A worked example: redesigning a minibinder for the deacetylase ChbG

The target is the glycoside hydrolase/deacetylase ChbG, a UPF0249-family protein from Gammaproteobacteria; the sequence used may be a single domain of it.

Target sequence: MKPSIRVIVNADDYGYFACVSRGILACHRDGLVTATGVMANGPRFDETVAWLAQAPELDLGVHLNLSLGRPLTAALAAAPGLRDGAFDGKFAALAALASGRWPLDRVAAEWRAQIERCRAAGLRLCFLNSHEHVHMWPALWRVARALGDEFGIPHLRRVRPEWQGMQGWLRNLALGLVSMRVPDAAEPRFLGLAASGRLDEAAVRRALGGLAAGGVYELMCHPGDDDATELDAPHLRTYHAWTLERQTLCAPGLRAWCAEQGIVPCGYRDLDPGRW

Starting binder, the first template: DDDDDDDDDDEREIQRRTARLLDLISELGFNDDDDDDDDDDDKGFLKGLIFLVLVLVALYKEDPEGGNKAFAKLIRDLLQILIDILEKKKKKQ

The predicted pose of the binder on its target:
């Protein structure tokens, strides 16, 4: 019997919008999603975190954040490089770190607060990752790893460059350089960077086609539902193809194709039998 | 081209230029642009350059002894080149 190919299908951005969070739950119930990262500073965290009780088999982690929304801690909210008290994107965060305007102890305190908020809500936390993958920055990797060790959270996403011709070559080069400075993760092996936010069936087949038997992989996705009252700015409506990704991950043909390939959707808890 | 450059002067200048880069990133709106995976326009390419330069600064900071003066000088010069590019872009806006 050939060993199965195990794939964690991990939906980022739970708690960002109610419509996105509903779409993630629908993709777990009716589709391939097996895990989700929760944004503790997400505007809809308080409302949507209560919904997770309906999905006890959905594995949860913290989607650590330095690039979107408001910090939970006053010390970081008062730091330079924010806009009206809110994070001002990935590049502002990275530049603030690189310039010394954000001391690492303040960042660690902020990420600790994000994890603590999820724990206070009763969530069982299996993994860490971060919005826009900022934890791949070497100093932030060490902070995230130390917090994972402190809270008993065993998995930290390790992002890898994905090449589709020359598109995004500078980004991939920079990511390649920085990822050489973080420990090589044994498993799961990360997939889905190139199609991030626009994961259609062809992209899933490309990412999952030809994977090694017995391997353990993580496919990143951003499913959701559109709601014009929540997605009230044009850039939010085009940021990710939310409904497209939900339709992809719920497609019966894709599920059948995965079975034909020996691909078994699994959770993080399946990687650590006996721990949970 | 005096070789009196020391790690303290390079480190201070890298710090100053990275802080200027932060200001330019905010002024030019590179942070909230949802066109983050397309490098077929000027903004996508500049995002890639910003990311690469910031990564190189991070790698420099990972060697706190600063024994590689050539790397420090390279980072300082790359920061200035990027700043000059972004200042030019700012004037066009």
């Amino acid at each position: 019997m050939k060993p199965s190919i195990r794939v964690i299908v991990n939906a980022d951005d739970y708690g960002y919008f109610a419509c996105v969070s509903r779409g993630i739950l629908a993709c777990h119930r009716d589709g391939l999603v097996t895990a989700t990262g929760v944004m503790a500073n997400g505007p809809r965290f308080d409302e949507t975190v209560a919904w997770l009780a309906q999905a006890p088999e959905l594995d949860l982690g913290v989607h650590l954040n330095l690039s979107l929304g408001r910090p939970l801690t006053a010390a970081l909210a008062a730091a330079p490089g924010l806009r009206d008290g809110a994070f001002d994107g990935k590049f502002a965060a990275l530049a603030a770190l690189a310039s010394g305007r954000w001391p690492l102890d303040r960042v660690a305190a902020e990420w600790r607060a994000q994890i603590e908020r999820c724990r206070a809500a009763g969530l069982r936390l299996c993994f860490l990752n971060s919005h826009e993958h900022v934890h791949m920055w070497p100093a932030l990797w060490r902070v995230a790893r130390a917090l994972g060790d402190e809270f008993g959270i065993p998995h930290l996403r390790r992002v890898r460059p994905e090449w589709q011709g020359m598109q995004g070559w500078l980004r991939n080069l920079a990511l390649g350089l920085v990822s050489m400075r973080v420990p090589d993760a044994a498993e799961p092996r990360f997939l889905g960077l190139a199609a991030s936010g626009r994961l259609d069936e062809a992209a899933v087949r490309r990412a999952l086609g030809g994977l090694a038997a017995g391997g353990v992989y993580e496919l990143m996705c951003h499913p959701g539902d559109d709601d014009a009252t929540e997605l009230d700015a044009p850039h939010l409506r085009t940021y990710h193809a939310w409904t497209l990704e939900r339709q992809t991950l719920c497609a019966p043909g894709l599920r059948a194709w995965c079975a034909e390939q020996g691909i078994v959707p699994c959770g993080y808890r399946d990687l650590d039998p006996g721990r949970w | 081209d005096d070789d009196d450059d020391d790690d303290d002067d390079d480190e201070r200048e890298i710090q100053r230029r990275t802080a200027r880069l932060l200001d330019l990133i905010s002024e030019l709106g590179f942070n909230d642009d949802d066109d983050d995976d397309d490098d077929d326009d000027d903004k996508g390419f500049l995002k890639g350059l910003i990311f690469l330069v910031l990564v190189l600064v991070a790698l420099y900071k990972e060697d706190p002894e600063g024994g590689n003066k050539a790397f420090a000088k390279l980072i300082r010069d790359l920061l200035q080149i990027l700043i000059d590019i972004l200042e030019k872009k700012k004037k066009k806006q």

The complexes described here are computer models, and the binding outcomes are predictions drawn from them, not laboratory measurements.

The first candidate carries three mutations: glutamine 15 to threonine, aspartate 37 to tyrosine and alanine 58 to isoleucine. Its predicted affinity is about the same as the template's, so the template stays. In helix 1, Gln15 uses its side chain to hydrogen-bond to the backbone of target Ser99; Thr15 still touches Ser99 but loses that bond. In the loop, Asp37 makes a backbone hydrogen bond to target Gln167, while Tyr37 has no lasting contact. In helix 2, Ile58 keeps the contact with target Trp137 and adds Ala98. The added nonpolar contact may roughly offset the lost hydrogen bonds.

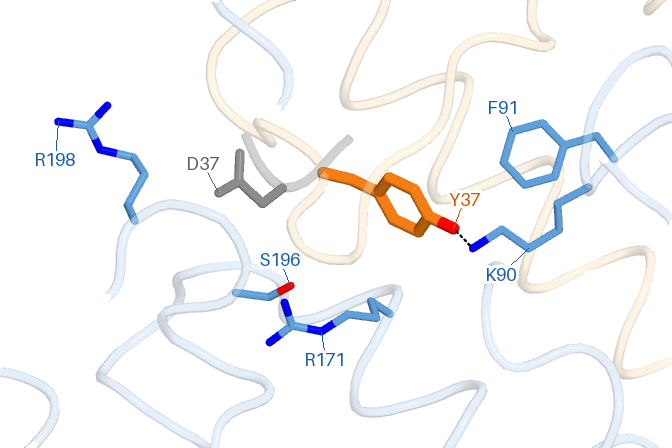
Aspartate 37 to tyrosine, with the old side chain in gray, the new one in orange and target residues including Phe91, Arg171 and Arg198 in blue. Here and below, any dashes link polar atoms that lie close in one sampled model; the text counts only contacts that most of the models share.

The next candidate changes helix 2 alone: phenylalanine 45 to tryptophan, phenylalanine 51 to lysine and leucine 59 to phenylalanine. It is a far poorer predicted binder, and the template is kept. Phe51 sits against target Phe91, Leu94, Arg171, Ala174 and Leu175. Lys51 keeps only Phe91 and Ala174 and lies close to target Lys90, another positive charge. Trp45 has little of Phe45's contact with target Leu170, whereas Phe59 holds Leu177 and Arg181 and adds Met180. A charged side chain in this largely nonpolar patch is a likely contributor, though the three mutations are not separated.

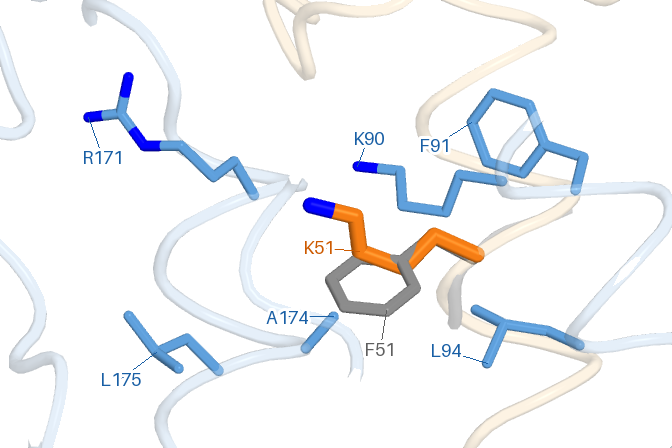
Phenylalanine 51 to lysine, beside target Lys90, Phe91, Leu94, Arg171, Ala174 and Leu175.

Aspartate 34 to threonine and valine 55 to tryptophan come next. The predicted effect is close to neutral, and the template does not change. Asp34, in the loop, only grazes target Tyr239, and Thr34 makes no steady contact. Val55, in helix 2, rests on target Ala174 and Val178; Trp55 keeps both and extends to Leu94, Met136 and Trp137. Meanwhile the binder's Phe51 loses its contacts with Leu94 and Leu175. The larger aromatic ring may therefore partly replace contacts already made by a neighbor.

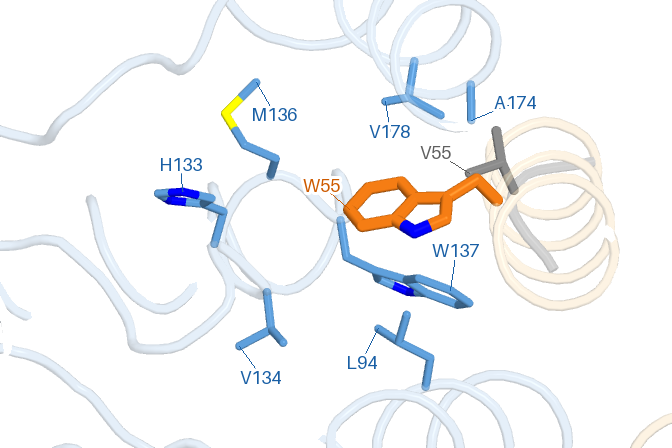
Valine 55 to tryptophan, near target Leu94, Met136, Trp137, Ala174 and Val178.

In the following candidate, two neighboring loop residues are altered: phenylalanine 30 to alanine and asparagine 31 to glycine. This one is a better predicted binder and becomes the new template. Phe30 has only slight contact with target Phe91, and so does Ala30. Asn31 touches target Asp88 and Gly89, with its side chain hydrogen-bonded to the backbone of Asp88. Gly31 gives that up, but its backbone now hydrogen-bonds with the backbone of Lys90 and Phe91. Glycine, having no side chain, may let the two backbones approach, although the pair was tested only together.

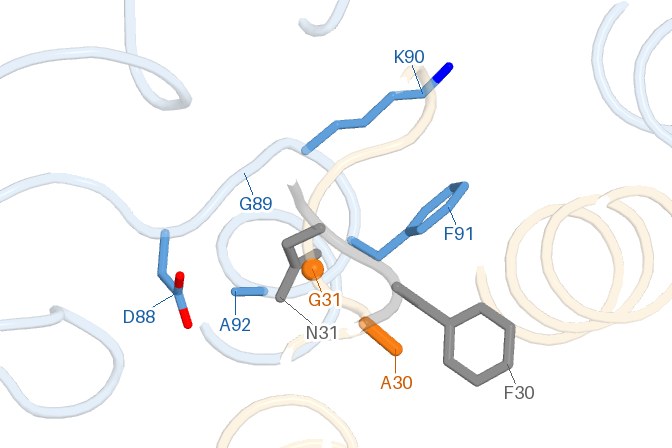
Asparagine 31 to glycine and phenylalanine 30 to alanine, near target Asp88, Gly89, Lys90 and Phe91.

Two conservative mutations in helix 2 follow: isoleucine 50 to leucine and valine 57 to isoleucine. The candidate ranks level with the template, which is retained. Ile50 lies against target Phe91, and Leu50 does the same. Val57 is at the fringe, with only a light touch on target Ala98, and Ile57 gains nothing there. Each mutation exchanges one nonpolar side chain for another of similar character, which probably explains the small effect.

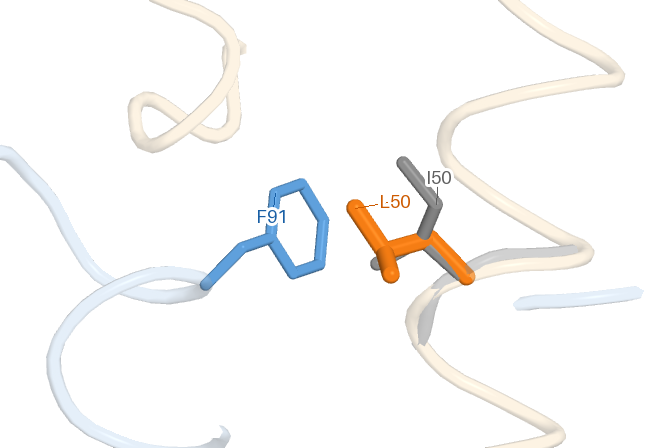
Isoleucine 50 to leucine, beside target Phe91.

Helix 2 changes again with leucine 52 to glutamate and leucine 59 to methionine. Together they are predicted to destabilize the complex severely, so the template stands. Leu52 packs against target Leu173 and Ala174. Glu52 still touches both, reaches Leu170, and hydrogen-bonds through its side chain to the backbone of Ala174. Met59 keeps Leu59's contacts with target Leu177 and Arg181. The contact list alone thus looks healthy; the probable problem is the cost of burying a negative charge against leucine and alanine, which one hydrogen bond need not repay.

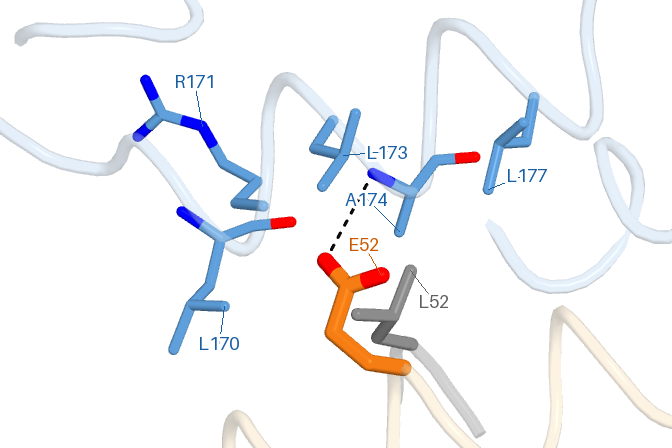
Leucine 52 to glutamate, near target Leu170, Leu173, Ala174 and Leu177.

Leucine 22 to histidine, in helix 1, is paired with glycine 66 to lysine, in a loop. The pair ranks better than the template and replaces it. Leu22 contacts target Ala92, Ala95, Ala96 and Arg101. His22 preserves all of these and adds a side-chain hydrogen bond to Arg101, to which the backbone of the binder's Ala19 now also hydrogen-bonds. Residue 66 has no steady target contact before or after. A polar ring that keeps the packing while bonding to Arg101 is a plausible source of the gain, but the mutations were not tried singly.

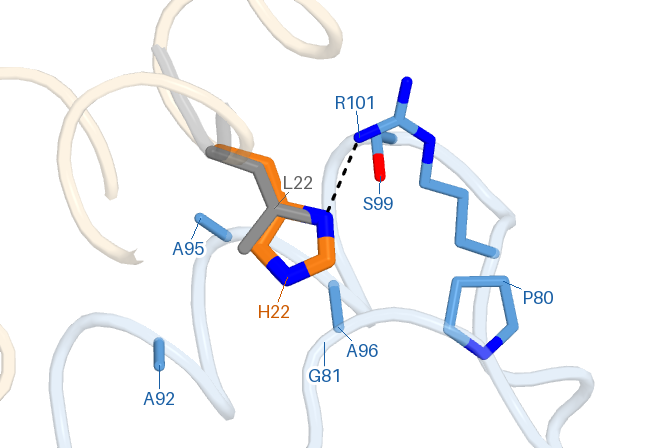
Leucine 22 to histidine, near target Ala92, Ala95, Ala96 and Arg101.

Now leucine 52 and leucine 59 both become valine. Predicted affinity barely moves, and the template is unchanged. Val52 keeps the contacts with target Leu173 and Ala174 and adds Leu170. Val59 holds Arg181 but loses Leu177, which the binder's Val55 and Leu56 now touch instead. Valine is smaller than leucine but equally nonpolar, so position 52 seems to accept this change in size far more readily than the pair containing glutamate suggested it would accept charge.

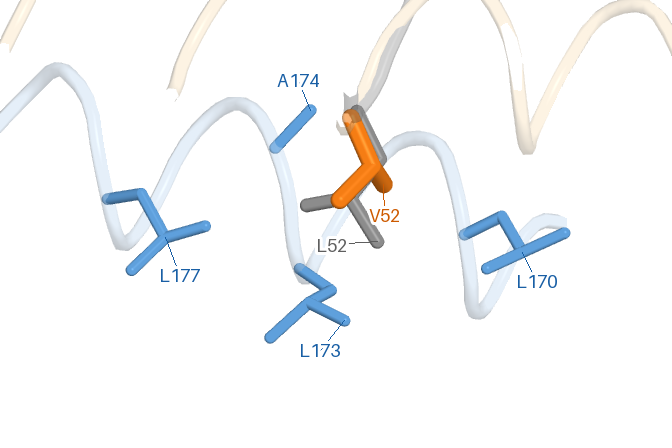
Leucine 52 to valine, near target Leu170, Leu173, Ala174 and Leu177.

The next candidate combines alanine 19 to glycine in helix 1 with leucine 54 to arginine in helix 2. It ranks far worse, and the template remains. In the template, Ala19 makes a backbone hydrogen bond to target Arg101, and Leu54 packs against target Leu94, Ala95 and Trp137. For the mutant, the model gives no reliable placement of either residue, so new contacts cannot be read. Arginine's charge suits Leu54's nonpolar surroundings poorly, which may contribute; glycine can also loosen a helix, and the two effects cannot be divided.

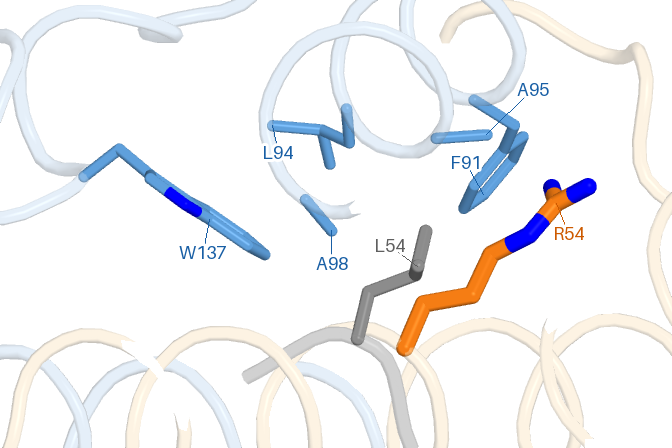
Leucine 54 to arginine, near target Phe91, Leu94, Ala95, Ala98 and Trp137.

Threonine 18 to serine, aspartate 39 to leucine and leucine 59 to valine make up another candidate. It is predicted to bind about as well as the template, which carries on. Ser18, in helix 1, retains Thr18's contacts with target Ala98 and Ser99. Loop residue 39 has no steady contact in either form, and Val59 again keeps Arg181 but not Leu177. Elsewhere, Gly31 loses its backbone bond with Lys90 and Leu54 its contact with Trp137, while Val57 gains Ala98. The mutated side chains are mostly small or peripheral changes, consistent with a flat result.

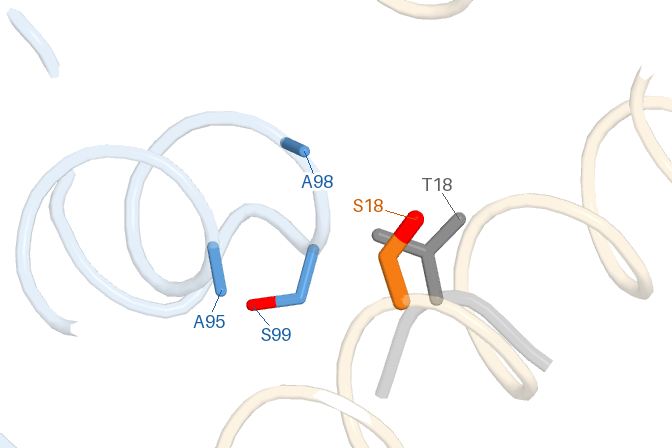
Threonine 18 to serine, beside target Ala95, Ala98 and Ser99.

Isoleucine 25 to lysine, aspartate 33 to glutamate and phenylalanine 45 to leucine are then combined. This is a poorer predicted binder, and the template is not replaced. Ile25, in helix 1, packs on target Phe91 and Ala92; Lys25 keeps only Phe91. Phe45, in helix 2, covers target Trp169 and Leu170, which Leu45 scarcely reaches. In the loop, Asp33 sits near the like-charged target Glu132, and Glu33 has no steady contact. Reduced nonpolar packing at positions 25 and 45 is a reasonable explanation, with their shares unknown.

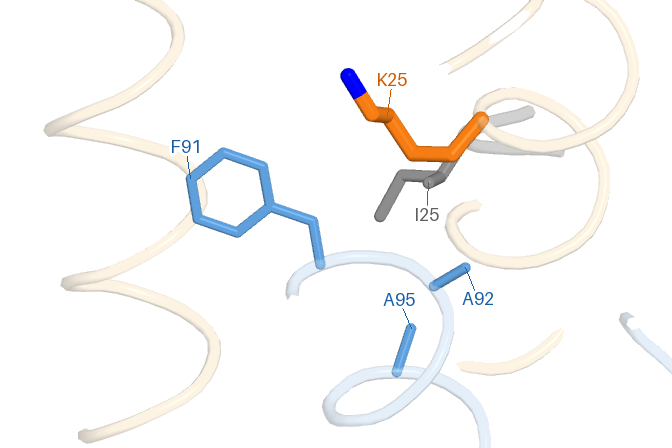
Isoleucine 25 to lysine, near target Phe91, Ala92 and Ala95.

Serine 26 to glutamine, aspartate 36 to isoleucine and leucine 52 to valine give the next candidate. The three are together predicted to stabilize the complex, and they enter the template. Position 26, in helix 1, keeps its backbone hydrogen bond to target Arg83, while the Gln26 side chain adds hydrogen bonds to Asp88 and to the backbone of Gly81. In the loop, Asp36 has only a faint contact with target Arg198; Ile36 packs on Phe91 and Arg171, and neighboring Asp37 forms a salt bridge with Arg171. Val52 repeats a mutation seen earlier in a neutral pair, so the new contacts around 26 and 36 are the likelier source of the gain.

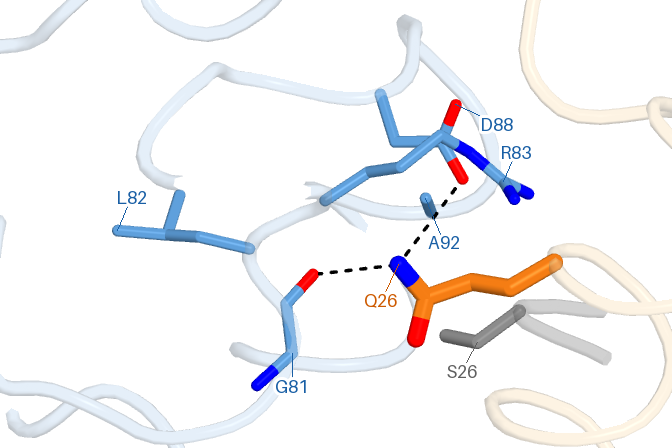
Serine 26 to glutamine, near target Gly81, Arg83 and Asp88.

Glycine 29 to arginine and aspartate 63 to alanine are both loop mutations. The predicted effect is negative, and the template is kept. Neither original residue has a steady target contact. Arg29 just grazes target Arg83, and Ala63 does likewise with Arg181. The larger change is nearby: Gly31 loses its backbone hydrogen bonds with Lys90 and Phe91, and Asp33 loses its packing on Lys90. A bulky, positively charged residue 29 near Arg83 may disturb this loop, though the contribution of residue 63 is not isolated.

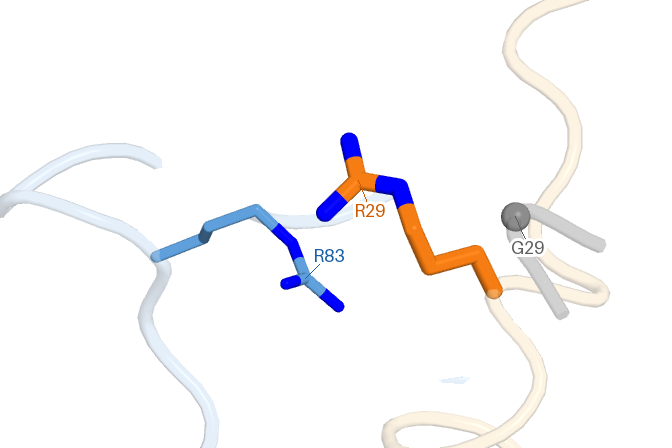
Glycine 29 to arginine, beside target Arg83.

The last candidate has glutamine 15 to arginine, leucine 59 to valine and glutamate 62 to aspartate. It ranks about even with the template, so nothing is carried forward. Arg15 touches target Ser99 but lacks Gln15's hydrogen bond to its backbone. Val59 once more loses Leu177 and keeps Arg181. In helix 2, Asp62 retains the salt bridge with target Arg142 and the packing on Pro138, and adds a salt bridge with Arg181. Preserving the negative charge at 62 may help balance the small losses elsewhere.

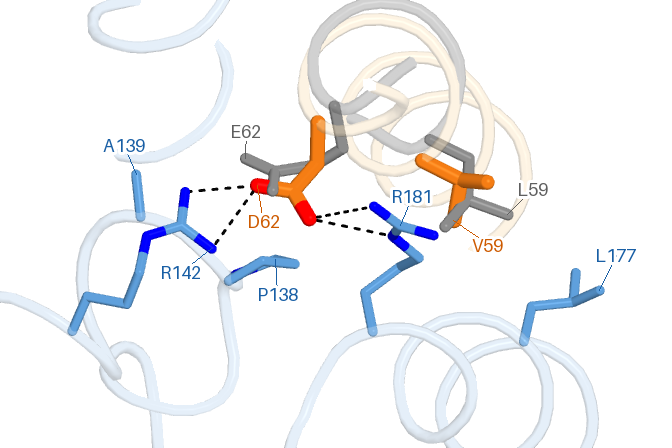
Glutamate 62 to aspartate and leucine 59 to valine, near target Pro138, Arg142, Leu177 and Arg181.

The best design overall is therefore the template set by the glutamine 26, isoleucine 36 and valine 52 candidate, which also carries the earlier alanine 30, glycine 31, histidine 22 and lysine 66. It is a far better predicted binder than the starting design.

Final binder: DDDDDDDDDDEREIQRRTARLHDLIQELGAGDDDDIDDDDDDKGFLKGLIFVVLVLVALYKEDPEKGNKAFAKLIRDLLQILIDILEKKKKKQ

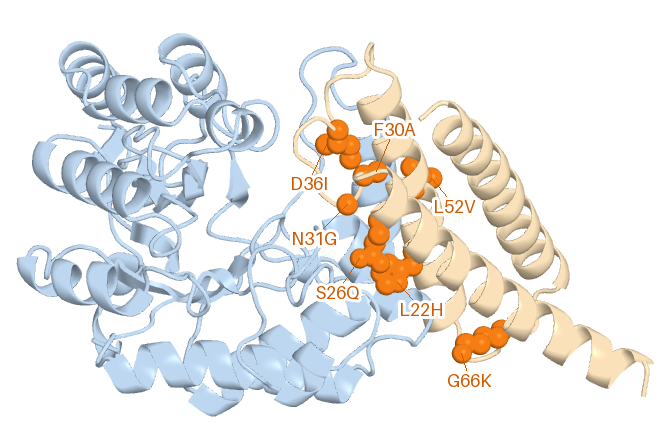
The whole final complex, with the target in pale blue, the binder in pale orange and the side chains that differ from the start as orange spheres.

For this target, the predictions favor a nonpolar face on helix 2. Positions 45, 51, 52 and 54 meet a surface built largely from Phe91, Leu94, Ala95, Trp137, Leu170, Leu173 and Ala174. Phenylalanine suits 45 and 51, leucine suits 54, and leucine or valine serves at 52. Charge is best avoided at 51, 52 and 54: every candidate that placed it there ranks far worse, although each carried other mutations too. Position 50 accepts isoleucine or leucine, and 59 tolerates valine. On helix 1, a nonpolar residue at 25 appears preferable to lysine, with the same caution.

Polar groups are favored where the target offers partners. Histidine 22 can pair with Arg101, glutamine 26 with Asp88 and the backbone of Gly81, and an acidic residue at 62 with Arg142. Asp23 also forms a salt bridge with Arg101, but was never varied. In the loop, glycine at 31 fits close backbone pairing with Lys90 and Phe91, and isoleucine at 36 adds nonpolar contact; a bulky, positive residue at 29 is better avoided. Positions 15 and 18 look more forgiving. The gains came from combined mutations, so these preferences are sound starting points for a new design rather than proven rules.